# Fitting a minibinder to a bacterial VOC domain protein

The binder covers a mixed surface on its target, a bacterial VOC domain-containing protein. A short helix bearing charged side chains lies beside strands with aromatic residues, bordered by loops containing glycines and aspartates.

The target sequence: MPSGPFAHVCMVVRDLDTAIENWTKILRVLDPASLEERIVKYDEFSSGADAGMRWATFVNNGGTEIQFIQPSPGTPMGDRLEKVGEHVHHFCFATDDVPDAMEKLAAEGIQVLGGGKTYNDPDMTWQKWSWVGPKSSHGCLIEVASPYESRNDGKWHHAPGKFAYRGPGEHPSFAELVPPVAAA

The starting design, a 71-residue minibinder: VRIVVDDDYDAGIALKLIIYAVKSIAGDDLSIEVRRERLPDGSYRYIYEADSSNPEARELLEELREEYGTD

The two are predicted to dock like this:
Amino acid sequence: MPSGPFAHVCMVVRDLDTAIENWTKILRVLDPASLEERIVKYDEFSSGADAGMRWATFVNNGGTEIQFIQPSPGTPMGDRLEKVGEHVHHFCFATDDVPDAMEKLAAEGIQVLGGGKTYNDPDMTWQKWSWVGPKSSHGCLIEVASPYESRNDGKWHHAPGKFAYRGPGEHPSFAELVPPVAAA
Amino acid sequence: VRIVVDDDYDAGIALKLIIYAVKSIAGDDLSIEVRRERLPDGSYRYIYEADSSNPEARELLEELREEYGTD
């Protein structure tokens, strides 16, 4: 069964614009290829009961992302930010079969949230996702999600087979996984 | 369904599950009211009043109350 590798890390920050500025400086030195045509920025999360939030992402040549969320004050994430400061919120791993992955994780005794149920994103019905909770992962919330690719239209696109295992001893090349993206 | 959460970390997870998971099942047939109360010790209590006529959505809401609720 194909399974994808590490897809993104998401951090909670106090000020998204400052985080983007500082991480641009960091990545200019450590991963300059990720800066030119790969940053995808969303200014606000959709409204509703969660009071919205601002967010952004950097996408490297391998398609792995570094994401940032600035939560709105008065929300649970905003309260956590004030209580513990800036922090890593979650990691994400991609797999073509999220229900099967969650079943296997539960069988290994890993804390799965929501009883291991999988959910569709209401705006991206091809995207299934679920959570591994922090008790078995030593404090890490883990999103398990359908493979996706962020593009310069500011949206996730379904990317089935991204990072697919190809057999014993075979590993996809970087170009097979995430070809270079043309300049925006 | 009334879900009361006394921890900000768990409250954030529960809210995201309601907004994105329950809504993916219930669509527009999901009502939610979100509020918080400051407790005497300075911490917060988070209260989610969520309801749907969709039976699968209601079942998930009850499961979330059992998993994250403190009452």

The structures and outcomes here all come from computational prediction, with nothing measured at the bench. Each design is built from, and compared with, the best so far, which we call the template. Substitutions are always in the binder, while A49, D50 and all residues numbered above 71 belong to the target.

## D10I

D10, in the binder's first helix, has no steady contact with the target. Does D10I improve or worsen predicted binding?

It improves it, and this design becomes the template. I10 rests against target L113, while binder Y9 gains contact with H89 and a hydrogen bond to the L141 backbone. A hydrocarbon side chain probably suits this nonpolar patch better than a carboxylate.

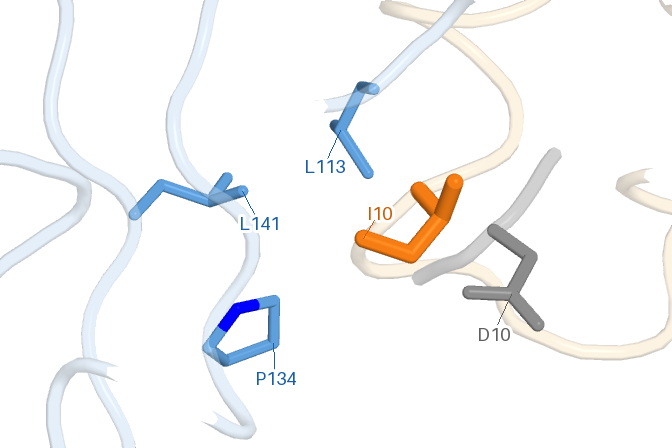
D10I near target L113, P134 and L141, with the old side chain gray, the new one orange and target residues blue. The close-ups each come from a single predicted structure, whose polar contacts are dashed; the discussion ignores those that don't recur across predictions.

## D8A and I13F

The binder's loop residue D8 forms salt bridges with target R80 and K83, and I13, in the first helix, touches W131 and L141. With D8A and I13F together, is predicted binding increased, decreased or unchanged?

Decreased. A8 loses the salt bridges, and F13 keeps W131 but trades L141 for H89. Either substitution could be responsible.

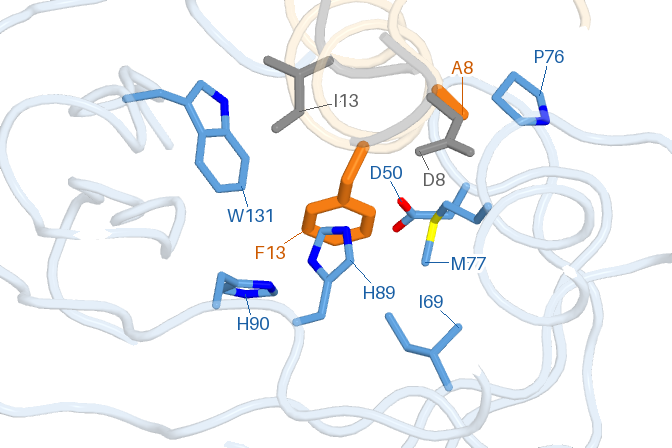
D8A and I13F, with target residues including P76, H89 and W131.

## G12I

G12, in the first helix, only grazes target A49 and P76. Does the G12I variant lose predicted affinity?

Yes, a great deal. I12 touches P76, but the binder shifts position and D8 loses its salt bridges. There seems to be little room for a branched side chain here.

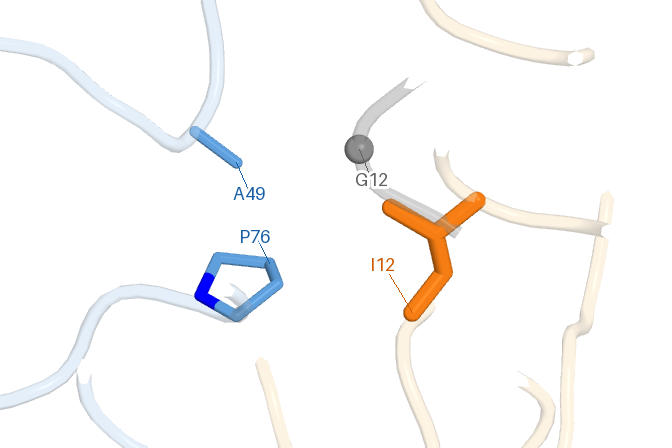
G12I beside target A49 and P76.

## Y46V

Y46, on the binder's third strand, lies against target P76 and hydrogen-bonds to D79. Would dropping Y46V from the panel mean missing a better binder?

No, predicted binding declines sharply. V46 makes no lasting contact, presumably because valine has neither the reach for P76 nor a hydroxyl for D79.

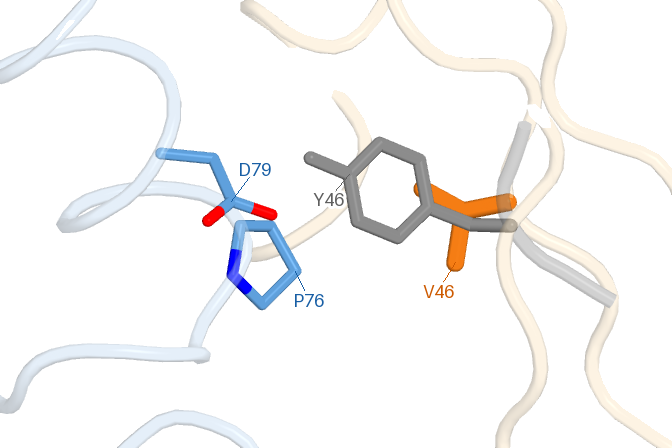
Y46V with target P76 and D79.

## D8K

D8K reverses the charge that pairs with target R80 and K83. Is that better or worse for predicted binding?

Worse. K8 touches D79 and R80 but forms no salt bridge. Placing a positive charge beside two others is a likely cost.

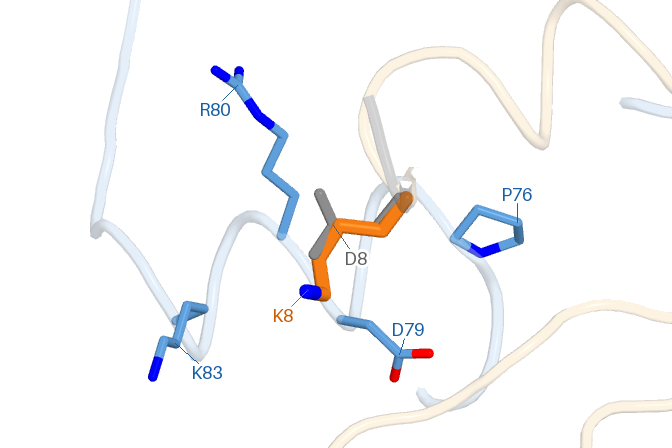
D8K near target P76, D79, R80 and K83.

## K16R

K16, in the first helix, touches target W129 and forms a salt bridge with D50. Does K16R raise predicted binding, lower it or leave it unchanged?

It leaves it about the same, so the template keeps lysine. R16 touches A49 instead of W129 and retains the D50 salt bridge, suggesting that either positive side chain can serve.

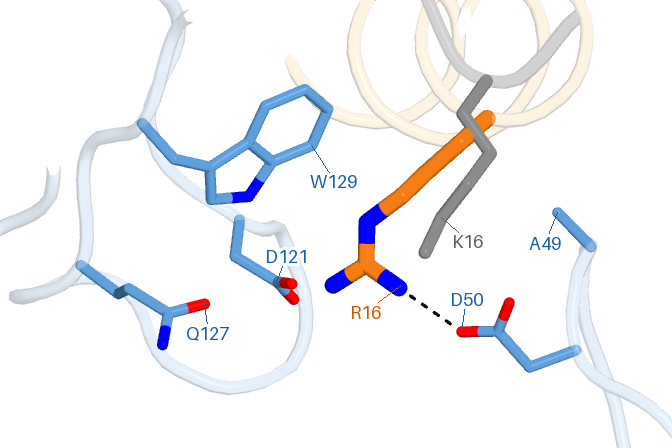
K16R with target residues including A49, D50 and W129.

## L17Q

L17, next along the helix, contacts target L113 and Y119. Does L17Q cost predicted affinity?

No, it gains affinity in the prediction and joins D10I in the template. Q17 keeps the Y119 contact and hydrogen-bonds to the K117 backbone. Its amide probably helps by satisfying a polar backbone group, which leucine cannot do.

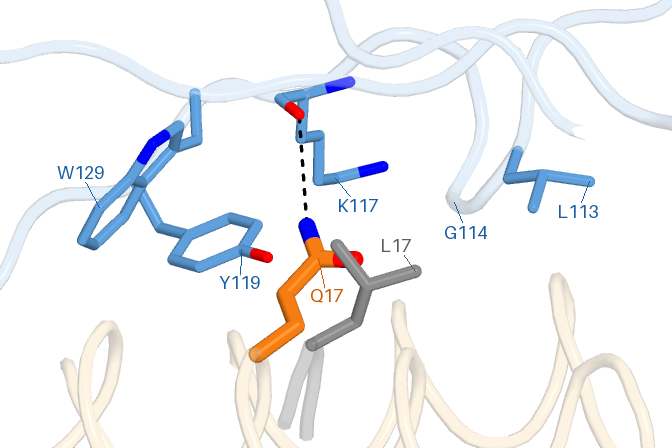
L17Q among target L113, G114, K117, Y119 and W129.

## I10L and Y68F

I10 touches target L113 and P134. Y68, in the binder's second helix, lies against L113 and G114 and hydrogen-bonds to the G114 backbone. Would skipping I10L with Y68F mean overlooking a better binder?

No, the pair is predicted to bind less well. Both new side chains keep their neighbors, but F68 lacks the hydrogen bond. That loss is a plausible cause, though leucine's different shape may also matter.

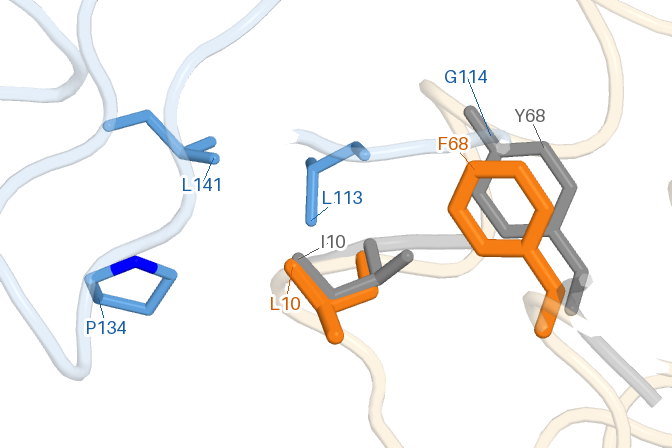
I10L and Y68F with target L113, G114, P134 and L141.

## I13E

In this template, I13 nestles among target L113, W131 and L141. Does I13E help or hurt predicted binding?

It hurts. E13 hydrogen-bonds to W129 and W131 but loses both leucines. The new bonds apparently fail to repay the cost of putting a charge in nonpolar surroundings.

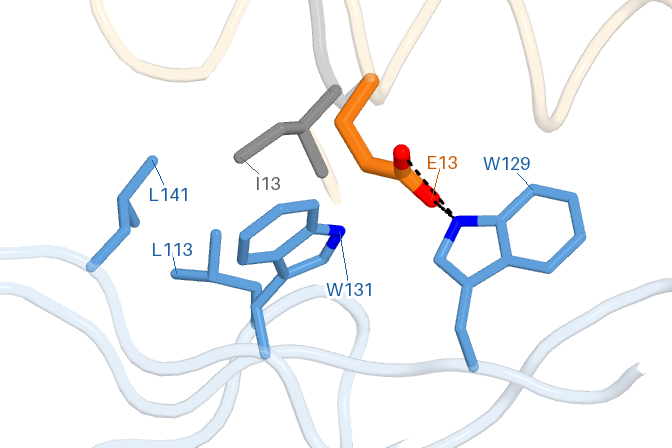
I13E among target L113, W129, W131 and L141.

## G12I with Q17 in place

G12 now just brushes target P76. On this template, does G12I increase predicted binding, decrease it or make no difference?

It decreases it, though less severely than before. I12 reaches A49, P76 and M77, so a tally of contacts would not explain the loss. Crowding remains a reasonable guess.

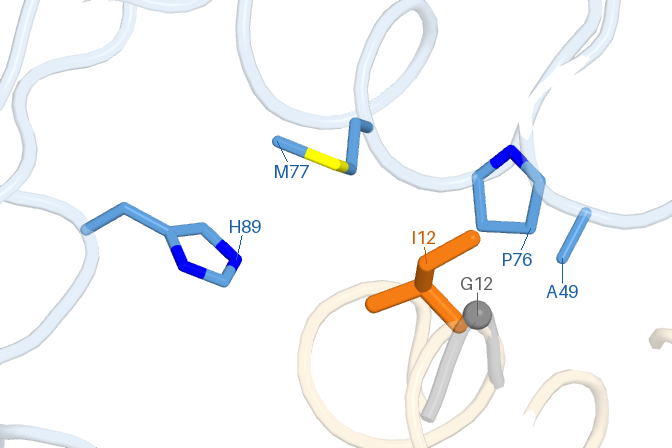
G12I near target A49, P76, M77 and H89.

## Y46M and L64F

Y46 engages target P76 and D79, while L64, in the second helix, makes only glancing contact with K117. Does the variant with Y46M and L64F lose predicted affinity?

Yes, it does. F64 reaches G114 and K117, but M46 scarcely meets P76 and has no hydrogen bond to D79. This echoes Y46V, although the two substitutions cannot be separated here.

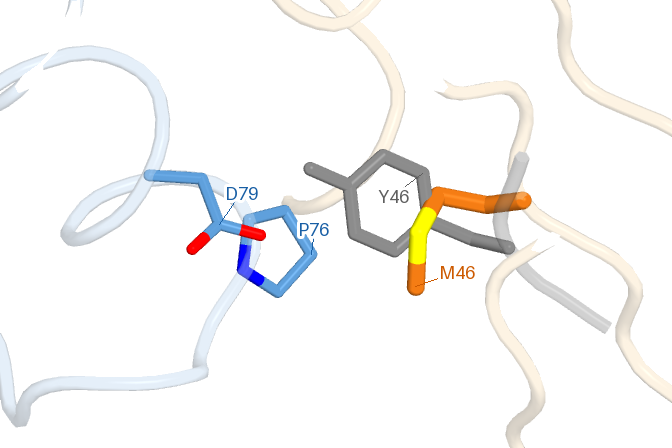
Y46M with target P76 and D79.

## I13F

This design makes I13F alone, replacing the isoleucine that touches target L113, W131 and L141. Would leaving it out mean missing a better binder?

No, predicted binding falls. F13 keeps W131 and L141 but exchanges L113 for H89. Together with I13E, this suggests that the site selects for shape as well as nonpolar character.

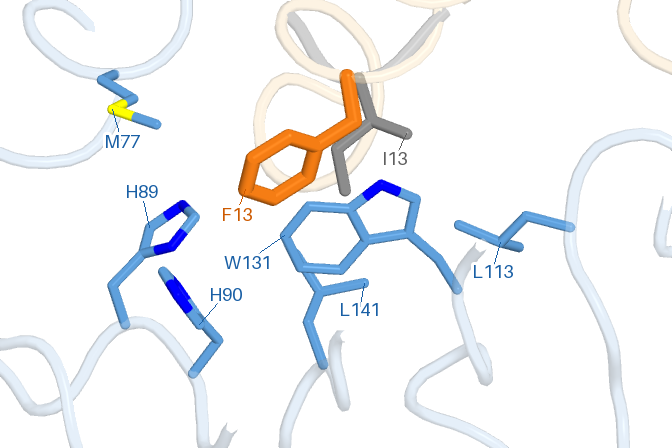
I13F with target residues including H89, L113, W131 and L141.

## A11K

A11, in the first helix, sits against target P76. Does A11K strengthen or weaken predicted binding?

It weakens it greatly. K11 finds no stable partner, the binder settles differently, and D8 loses its salt bridges. A long, charged side chain probably cannot fit where alanine's methyl group does.

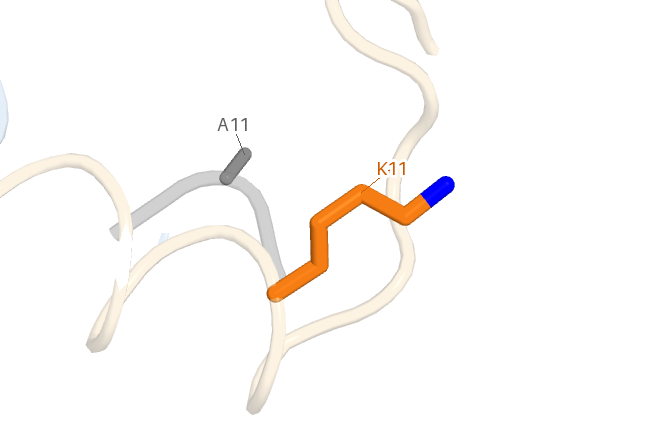
A11K, with the old binder laid onto the new pose and no target residue close enough to draw.

## Y68G

Y68G removes the side chain that lies against target L113 and G114 and hydrogen-bonds to the G114 backbone. Is predicted binding higher, lower or unchanged?

Lower. G68 has no persistent contact with the target, and binder I10 loses P134. The missing tyrosine is the likely cause, and glycine may also loosen the helix.

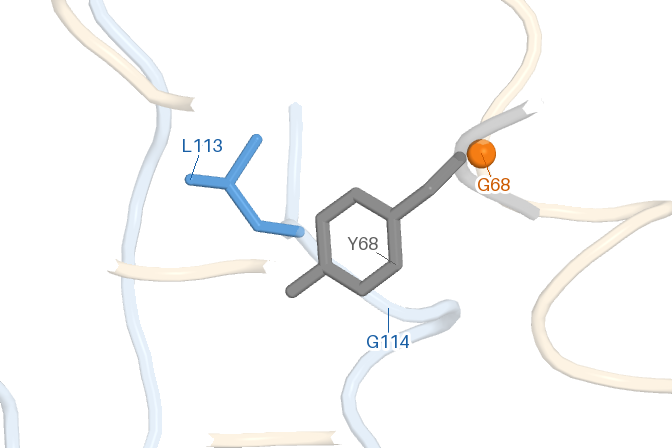
Y68G beside target L113 and G114.

## D8T

D8T puts a small, neutral, polar residue in place of the aspartate paired with target R80 and K83. Is affinity expected to suffer?

Yes, the prediction shows a loss. T8 touches D79 and R80 without salt bridges. Since a neutral replacement also falls short, the negative charge itself seems valuable.

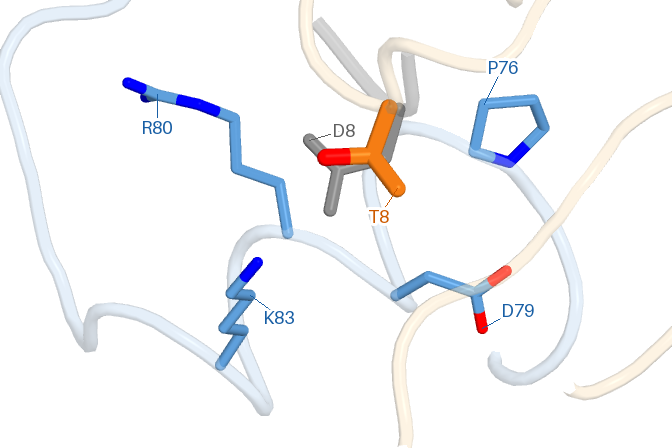
D8T near target P76, D79, R80 and K83.

## K16I and Y68E

K16 pairs with target D50, and Y68 contacts L113 and G114. Would passing over K16I with Y68E mean missing a better binder?

No, predicted binding drops steeply. I16 touches W129 but gives up the salt bridge, while E68 keeps tyrosine's contacts, including the backbone hydrogen bond. That points toward position 16, though a new charge beside L113 could also contribute.

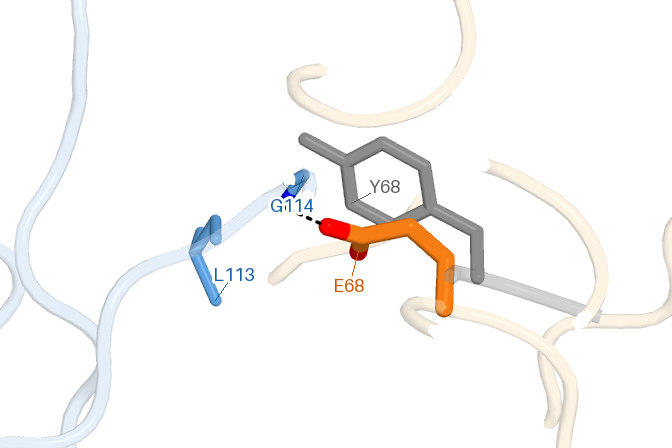
Y68E beside target L113 and G114.

## D8W and L64S

D8 bridges to target R80 and K83, and L64 lightly touches K117. Do D8W and L64S together improve or worsen predicted binding?

They worsen it considerably. W8 spreads across D79, R80 and K83 without salt bridges, and S64 makes no steady contact. The loss fits the other substitutions at position 8, but serine's share is unknown.

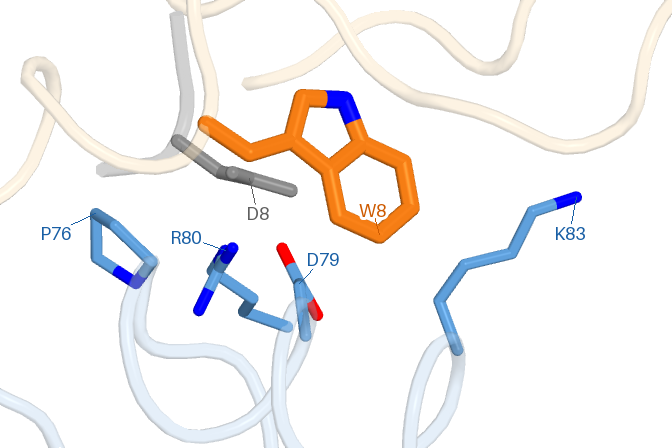
D8W near target P76, D79, R80 and K83.

## Y20K and A21F

In the first helix, Y20 lies along target Y119, N120, D121, P122 and W129, while A21 hardly reaches Y119. With Y20K and A21F, is predicted binding increased, decreased or unchanged?

Increased, and both substitutions enter the template. K20 forms salt bridges with D121 and D123, and F21 contacts K117, T118, Y119 and W129. Q17 now hydrogen-bonds to the L113 backbone. The lysine plausibly complements the acidic loop while the ring covers the surface beside it, but neither is tested alone.

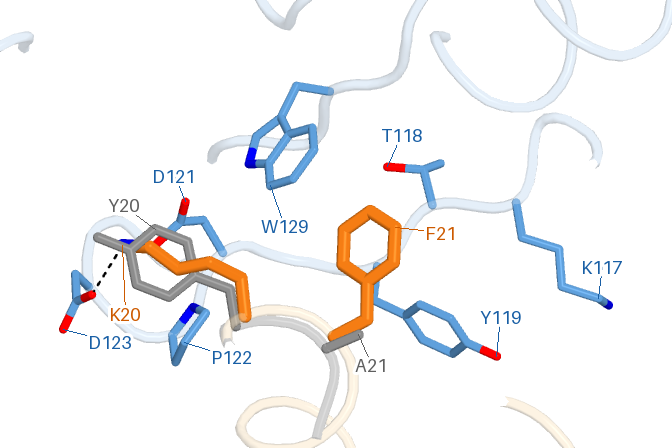
Y20K and A21F with target K117, T118, Y119, D121, P122, D123 and W129.

## What this target wants

That last design is the best overall. It carries D10I, L17Q, Y20K and A21F, has a confidently modelled interface, and is predicted to bind far better than the starting design.

Its sequence: VRIVVDDDYIAGIALKQIIKFVKSIAGDDLSIEVRRERLPDGSYRYIYEADSSNPEARELLEELREEYGTD

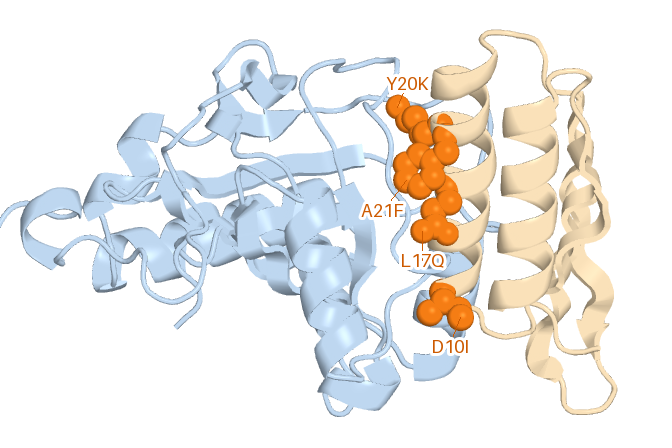
The final complex, with the target pale blue, the binder pale orange and side chains that differ from the start as orange spheres.

The predictions favor a nonpolar center, with isoleucine at binder position 10 against target L113, and at 13 among L113, W131 and L141. Around it they favor matched charges: aspartate at 8 for R80 and K83, and lysine or arginine at 16 for D50. Lysine at 20, facing D121 and D123, and phenylalanine at 21, against Y119 and W129, are favored as a pair.

Hydrogen-bonding side chains complete the modelled interface: glutamine at 17 for the target's backbone, tyrosine at 46 for P76 and D79, and tyrosine at 68 for L113 and G114.

The predictions argue against bulk at 11 and 12, close to target P76, against an acid or a phenyl ring at 13, and against giving up the charge at 8 or either of those tyrosines.